# Side-chain changes in a minibinder against a DnaD domain protein

This site on a DnaD domain protein from Bacillaceae poses a mixed chemical problem: a binder must cover exposed aromatic side chains while accommodating the charged and hydrogen-bonding groups between them. All structures here are modelled, and each verdict on binding is a prediction from the modelled interface, not a measurement.

Target sequence: MRKQTVAQYFEFLESKGFRLDKDVFRFVQFGQQYTQASDELTIIALEWTLKVQRQFDGSFFLALLEEWKQQQIITRQQARLFMKEKGFINE

Starting 89-residue minibinder: PKKKKEVKELARRYLKEAEETGLYFENLTELSEIILKEYPKDFTPWELREIRVILRMMKVAAKLPKEEALELLKFLAKEIEKIVERDNN

The two are predicted to dock like this:
């Protein structure tokens, strides 16, 4: 699995034409520091937030990171299982 | 379940007051507490968790330098507005 920083991920999204508010990046960095999440897990939480909410939703994003920390969820597959168990996806 | 008109109107009033007076901390805290105490059934369990996250971030804002605190508080105001106006649970 390739390591990617949160900053690199935002640069990638912008290079693909996504327009994100300036304060979104700051809030994502804040949430990462607050929960002490890895770059990978932070990106996974952001990806799920965008998939489920169809927009950036900071409280949803941060609630994911807090809950994943509490349940010791650290991998993409664990995060996916969590989202399925909570009913956020219909697979 | 769908949020009732009453809780949406309450949220709009508190958020307008915060914007007009600059008293974001006071208004957001009070709004969040009212929702949790008086309107919990209008929200999903996850939405209530999101509101509790907002309350925790209010405590973080209280420890930040003034400019950073205000920036965070304004962001949190937008977040609680999104939760209240969200009707599909």
């Amino acid at each position: 699995m390739r390591k990617q920083t949160v900053a690199q991920y935002f640069e990638f999204l912008e290079s693909k034409g996504f327009r994100l508010d300036k304060d979104v990046f700051r809030f994502v960095q804040f949430g990462q520091q607050y929960t002490q999440a890895s770059d990978e897990l932070t990106i996974i939480a952001l990806e799920w937030t965008l998939k489920v909410q169809r927009q950036f939703d900071g409280s949803f994003f941060l609630a994911l990171l807090e809950e994943w920390k509490q349940q010791q969820i650290i991998t993409r597959q664990q995060a996916r299982l969590f989202m399925k168990e909570k009913g956020f996806i219909n697979e | 379940p769908k949020k009732k008109k009453e809780v949406k109107e309450l949220a709009r009033r508190y958020l307008k007051e915060a914007e007009e007076t600059g008293l974001y901390f006071e208004n957001l805290t009070e709004l969040s507490e009212i929702i949790l105490k008086e309107y919990p059934k209008d929200f999903t369990p996850w939405e209530l968790r999101e509101i509790r996250v907002i309350l925790r971030m209010m405590k973080v804002a209280a420890k930040l330098p003034k400019e950073e605190a205000l920036e965070l508080l304004k962001f949190l105001a937008k977040e609680i507005e999104k939760i209240v106006e969200r009707d599909n649970n």

Binder helix 3 lies against target F30, Y34 and the helical stretch from S59 to E67. Helix 4 meets target D23, R26, F27 and the loop containing F56 and D57. Each candidate is made from the incumbent, the best design so far, and compared with it. Changes always refer to binder residues.

## 1. E50F/L72Y

Binder E50, in helix 3, hydrogen-bonds to target S59 and rests against F60, while binder L72, in helix 4, touches target F27. Next to the incumbent, this candidate is predicted to bind worse. It has no reliable modelled pose. Phenylalanine cannot supply the hydrogen bond, but either change could be responsible.

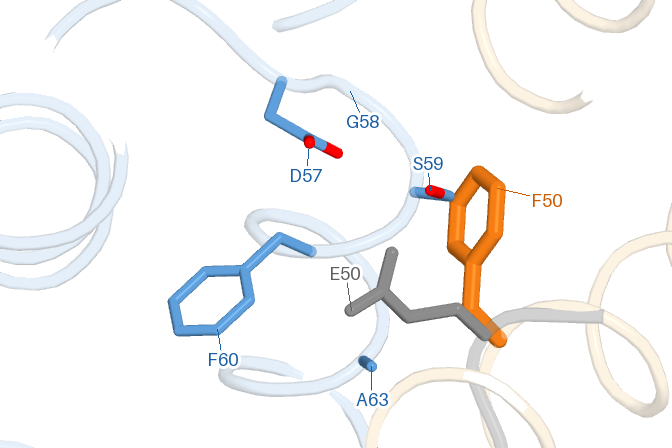
E50F laid onto the earlier design's pose, with the old side chain gray, the new one orange and target residues, including D57, S59 and F60, blue. These views use one predicted model apiece and draw its polar contacts as dashes; the text goes by what most predictions agree on, which may be fewer bonds.

## 2. E50H

This change replaces only the glutamate that bonds to target S59, near the like-charged D57. Here E50H lowers predicted binding. The new contacts are uncertain, but histidine may lack the reach or geometry to reproduce that bond.

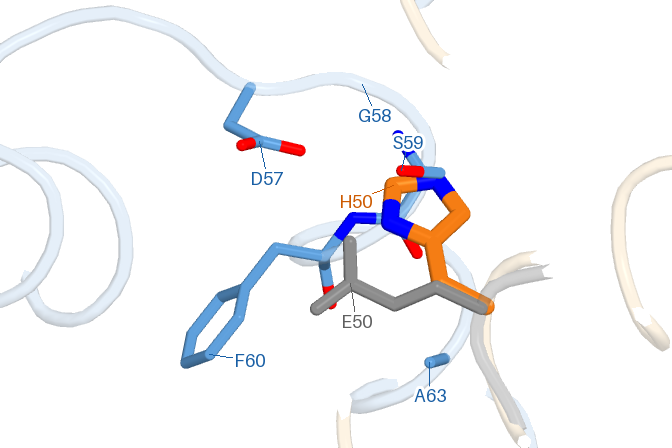
E50H laid onto the earlier design's pose, beside target D57, S59 and F60.

## 3. I54K

Binder I54, in helix 3, sits against target S59. In silico, the I54K candidate's affinity falls far below the incumbent's. No dependable pose emerges; a plausible cost is stripping water from a charged lysine where a nonpolar group sat.

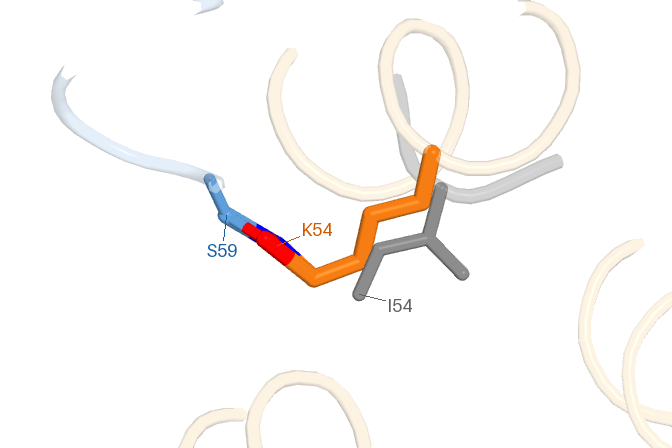
I54K beside target S59.

## 4. L76M

Binder L76, in helix 4, makes no consistent contact with the target. The predicted consequence of L76M is greatly strengthened binding, and the change is carried forward. Methionine reaches target F27 and F30. Binder A61 and L64 also gain contact with F30, and binder V53 with target E66. The longer, unbranched chain probably fits against the aromatic rings and lets its neighbours settle closer.

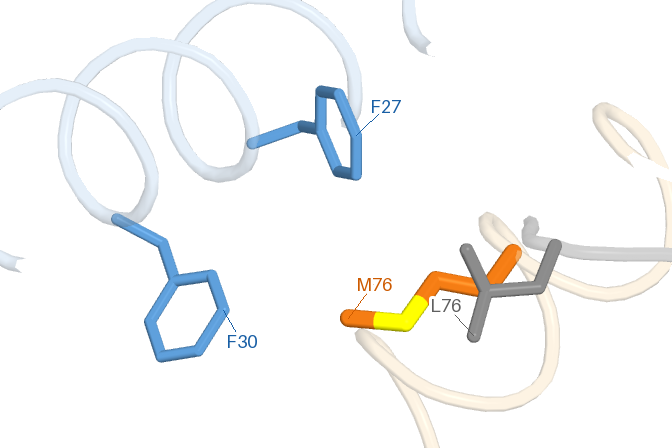
L76M with target F27 and F30.

## 5. E50H

Histidine again replaces the hydrogen-bond partner of target S59, now in a binder carrying M76. When E50H is applied, contact with the target is expected to weaken sharply. The binder cannot be placed with confidence, which suggests that added packing elsewhere does not make the glutamate dispensable.

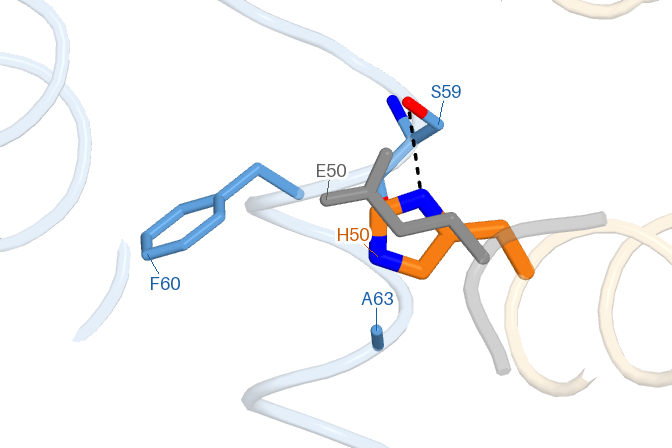
E50H near target S59, F60 and A63.

## 6. E50I

A branched hydrocarbon replaces the glutamate lying against target S59 and F60. Compared with the incumbent, the E50I candidate is predicted to bind far worse. Its pose is unresolved. Isoleucine removes any repulsion from target D57, but the missing hydrogen bond probably matters more.

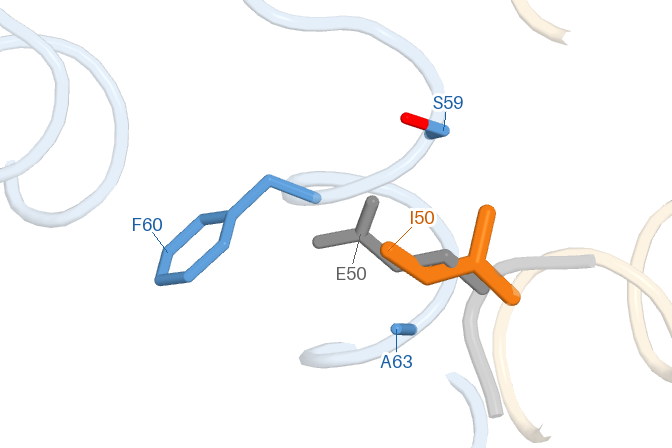
E50I near target S59, F60 and A63.

## 7. E50K

This change reverses the charge of binder E50, which bonds to target S59 close to the acidic D57. Here E50K lowers computed binding. Lysine forms a salt bridge with D57 and still touches target S59 and F60, but the hydrogen bond disappears and binder W46 loses target L64. The new charge pair apparently does not repay these losses.

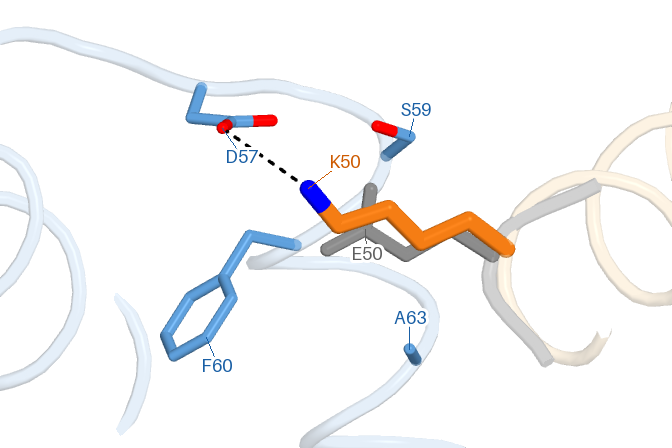
E50K with target D57, S59 and F60.

## 8. F75I

Binder F75, in helix 4, nestles among target D23, V24, F27 and F56. In silico, affinity declines with F75I. Isoleucine keeps only D23 and F27, and binder L72 loses its own contact with F27. The broad ring seems to span a surface that a smaller side chain cannot.

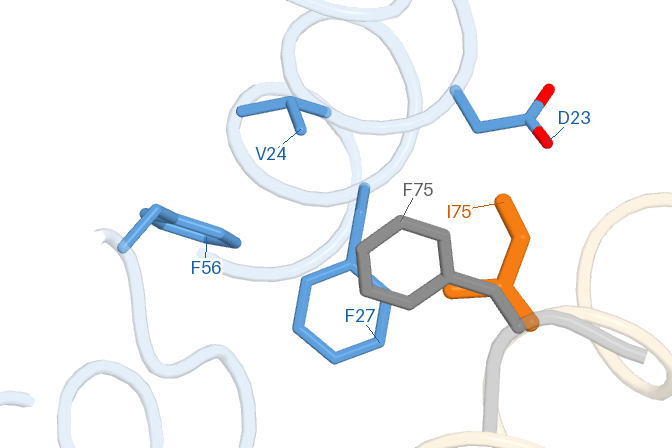
F75I among target D23, V24, F27 and F56.

## 9. R56F/F75N

Binder R56, in helix 3, forms a salt bridge with target E66, and binder F75 covers the patch around target F27. The modelled consequence of R56F/F75N is severely weakened binding. No trustworthy pose results. Removing a charge pair and shrinking a hydrophobic contact could both contribute, in unknown proportions.

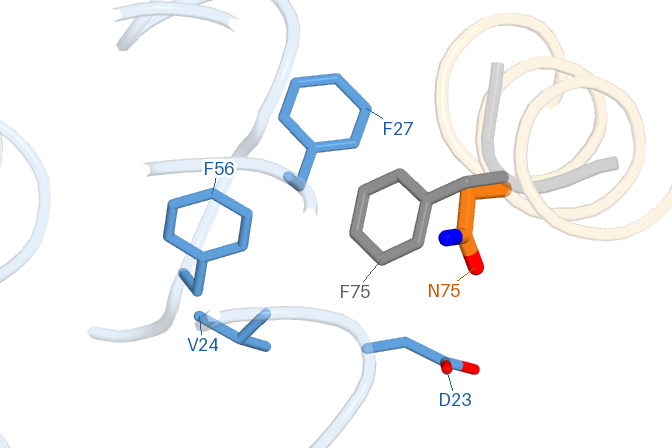
F75N among target D23, V24, F27 and F56.

## 10. V53T/I54L

In helix 3, binder V53 touches target L62, A63 and E66, and binder I54 touches target S59. When V53T/I54L is applied, contact with the target is expected to strengthen, and both changes join the incumbent. Threonine, similar in shape to valine, keeps those contacts and adds a hydrogen bond to E66. Leucine stays against S59, while binder M76 loses target F30. The new bond may explain the gain, but neither change is tested alone.

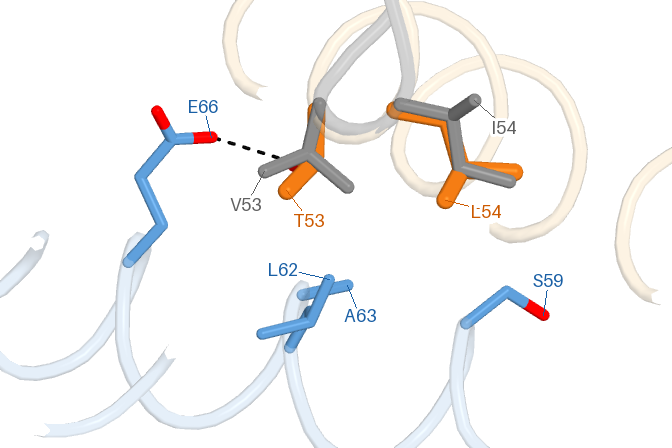
V53T/I54L with target S59, L62, A63 and E66.

## 11. E71W

Binder E71, in helix 4, forms a salt bridge with target R26. The E71W candidate is predicted to bind about as well as the incumbent, which is retained. Tryptophan hydrogen-bonds to target D23 and lies against D23, R26 and F27. However, the salt bridge goes, and binder A61, F75 and M76 lose target F30, V24 and F27, respectively. Gains and losses appear to cancel.

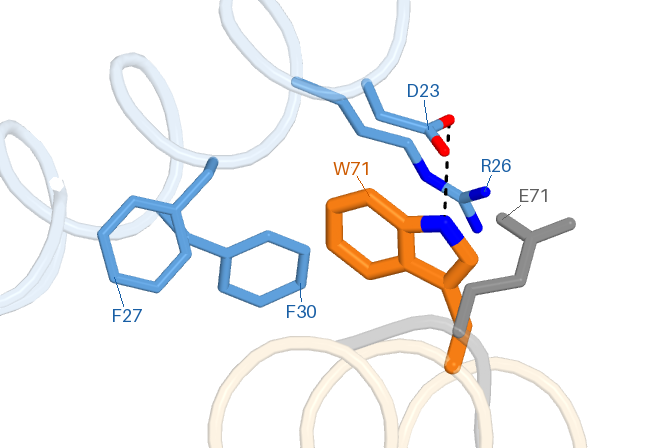
E71W with target D23, R26, F27 and F30.

## 12. T53W/A61L

Binder T53 sits against target L62 and A63 and bonds to E66, while binder A61, further along helix 3, touches target F30. Here T53W/A61L lowers predicted binding steeply. The model offers no reliable arrangement. Both replacements add bulk, and either might hold the helix away from the target.

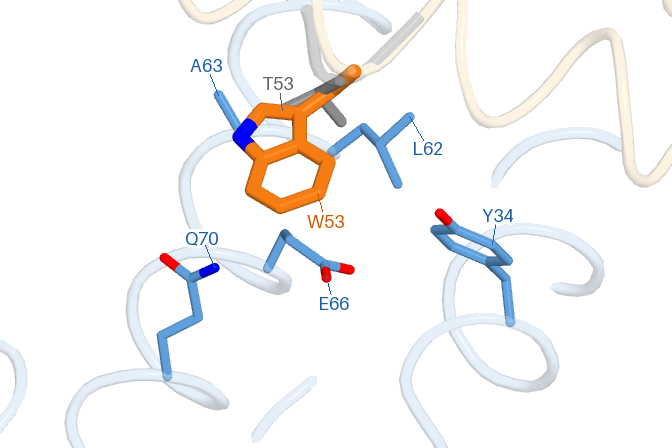
T53W near target Y34, L62, A63 and E66.

## 13. E50I/A61V

Binder E50 bonds to target S59, and binder A61 meets target F30. In silico, this candidate's affinity drops far below the incumbent's. Isoleucine touches target S59 and A63 without a hydrogen bond, and valine keeps F30. Binder W46, T53 and L54 lose target F88, A63 and S59, respectively. Candidate 6 suggests that E50I could account for the decline, leaving the effect of A61V unknown.

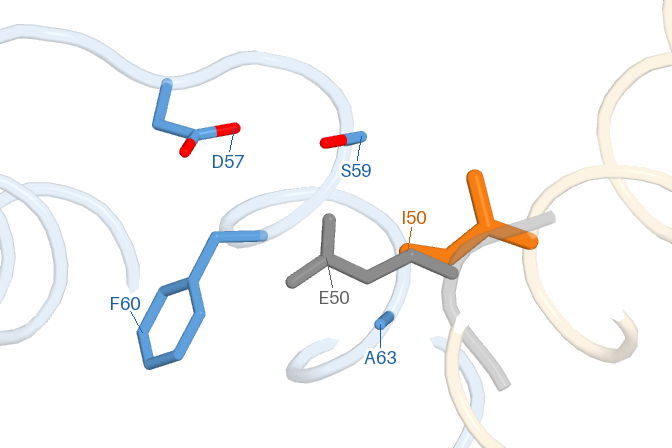
E50I with target D57, S59, F60 and A63.

## 14. E71L

Leucine replaces the glutamate paired with target R26. The predicted consequence of E71L is roughly preserved binding, and the incumbent stays. Leucine rests against target D23 and R26. As with tryptophan, packing seems able to substitute for this salt bridge.

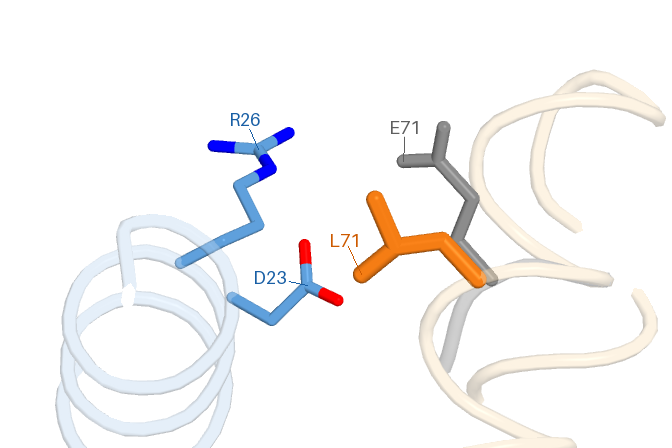
E71L beside target D23 and R26.

## 15. E79S

Binder E79, in helix 4, hydrogen-bonds to the backbone of target G58 and S59, near the acidic D57. With E79S applied, contact is expected to weaken. Serine only grazes G58 and S59, and binder K82 loses a hydrogen bond to S59, although binder E50 gains one to the backbone of target F60. Serine is probably too short to cap the start of this target helix, where free backbone amides suit a carboxylate.

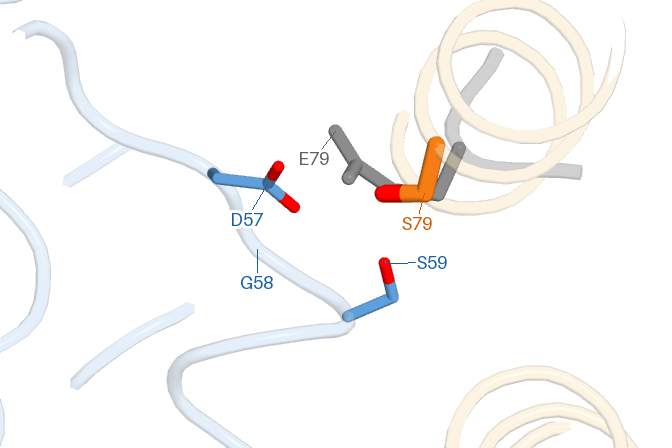
E79S with target D57, G58 and S59.

## 16. M57A

Binder M57, in helix 3, lies against target F30, Y34 and L62. Next to the incumbent, the M57A candidate is predicted to bind better, and it takes over. Alanine keeps F30 and Y34 but gives up L62. Binder E71 and L72 now press against target R26, and binder M76 regains F30. Less bulk here may let helix 4 seat more closely.

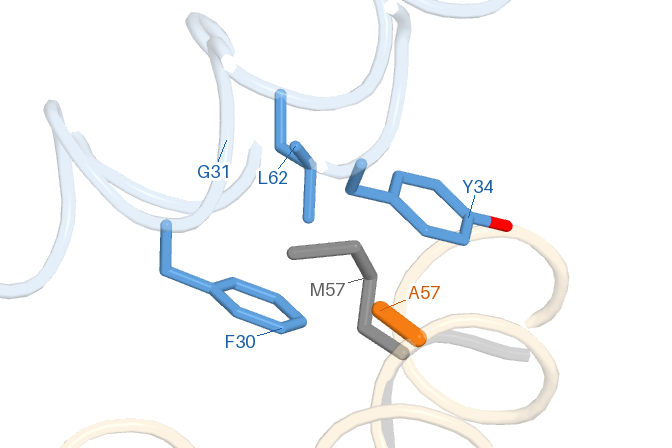
M57A with target F30, G31, Y34 and L62.

## 17. L72Y

Binder L72 now touches target R26, F27 and F30. Here L72Y keeps predicted binding about steady and is not adopted. Tyrosine covers the same residues, while binder R49 gains a hydrogen bond to target Q70 and no longer sits near the like-charged K86. This tolerance points to E50F as the liability in candidate 1, although the backgrounds differ.

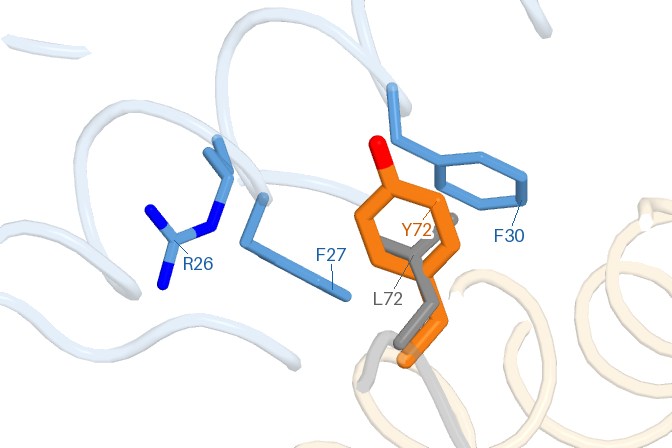
L72Y with target R26, F27 and F30.

## The best design and what the target favors

Candidate 16, carrying V53T/I54L/M57A/L76M, ranks highest. Its interface is confidently modelled, and it is predicted to bind far better than the start.

Final sequence: PKKKKEVKELARRYLKEAEETGLYFENLTELSEIILKEYPKDFTPWELREIRTLLRAMKVAAKLPKEEALELLKFMAKEIEKIVERDNN

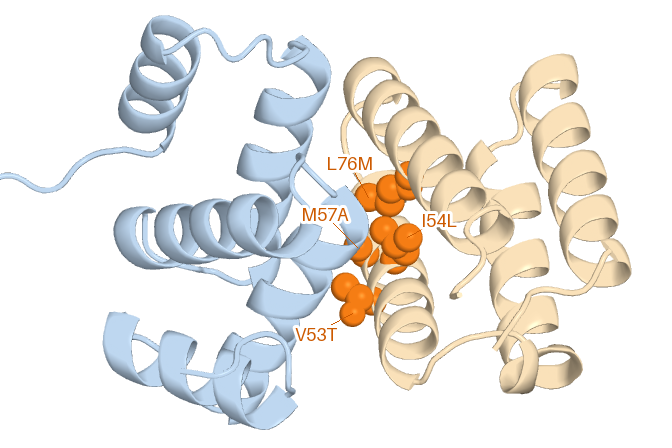
The final complex, with the target pale blue, the binder pale orange and side chains that differ from the start as orange spheres.

At the polar centre of the site, the predictions favor glutamates at binder positions 50 and 79, hydrogen-bonded around target G58 and S59 despite the nearby D57. Over target F27 and F30, they favor phenylalanine at binder position 75, flexible methionine at 76 and small alanine at 57. Threonine at 53, bonded to target E66, is favored together with leucine at 54. Binder W46 covers a hydrophobic patch around target F60 and binder R56 pairs with E66, though neither contribution is isolated.

Binder positions 71 and 72 tolerate the alternatives tried. The predictions disfavor replacing E50, even with a complementary charge, placing lysine at 54, shrinking 75 or 79, and enlarging 53 and 61 together.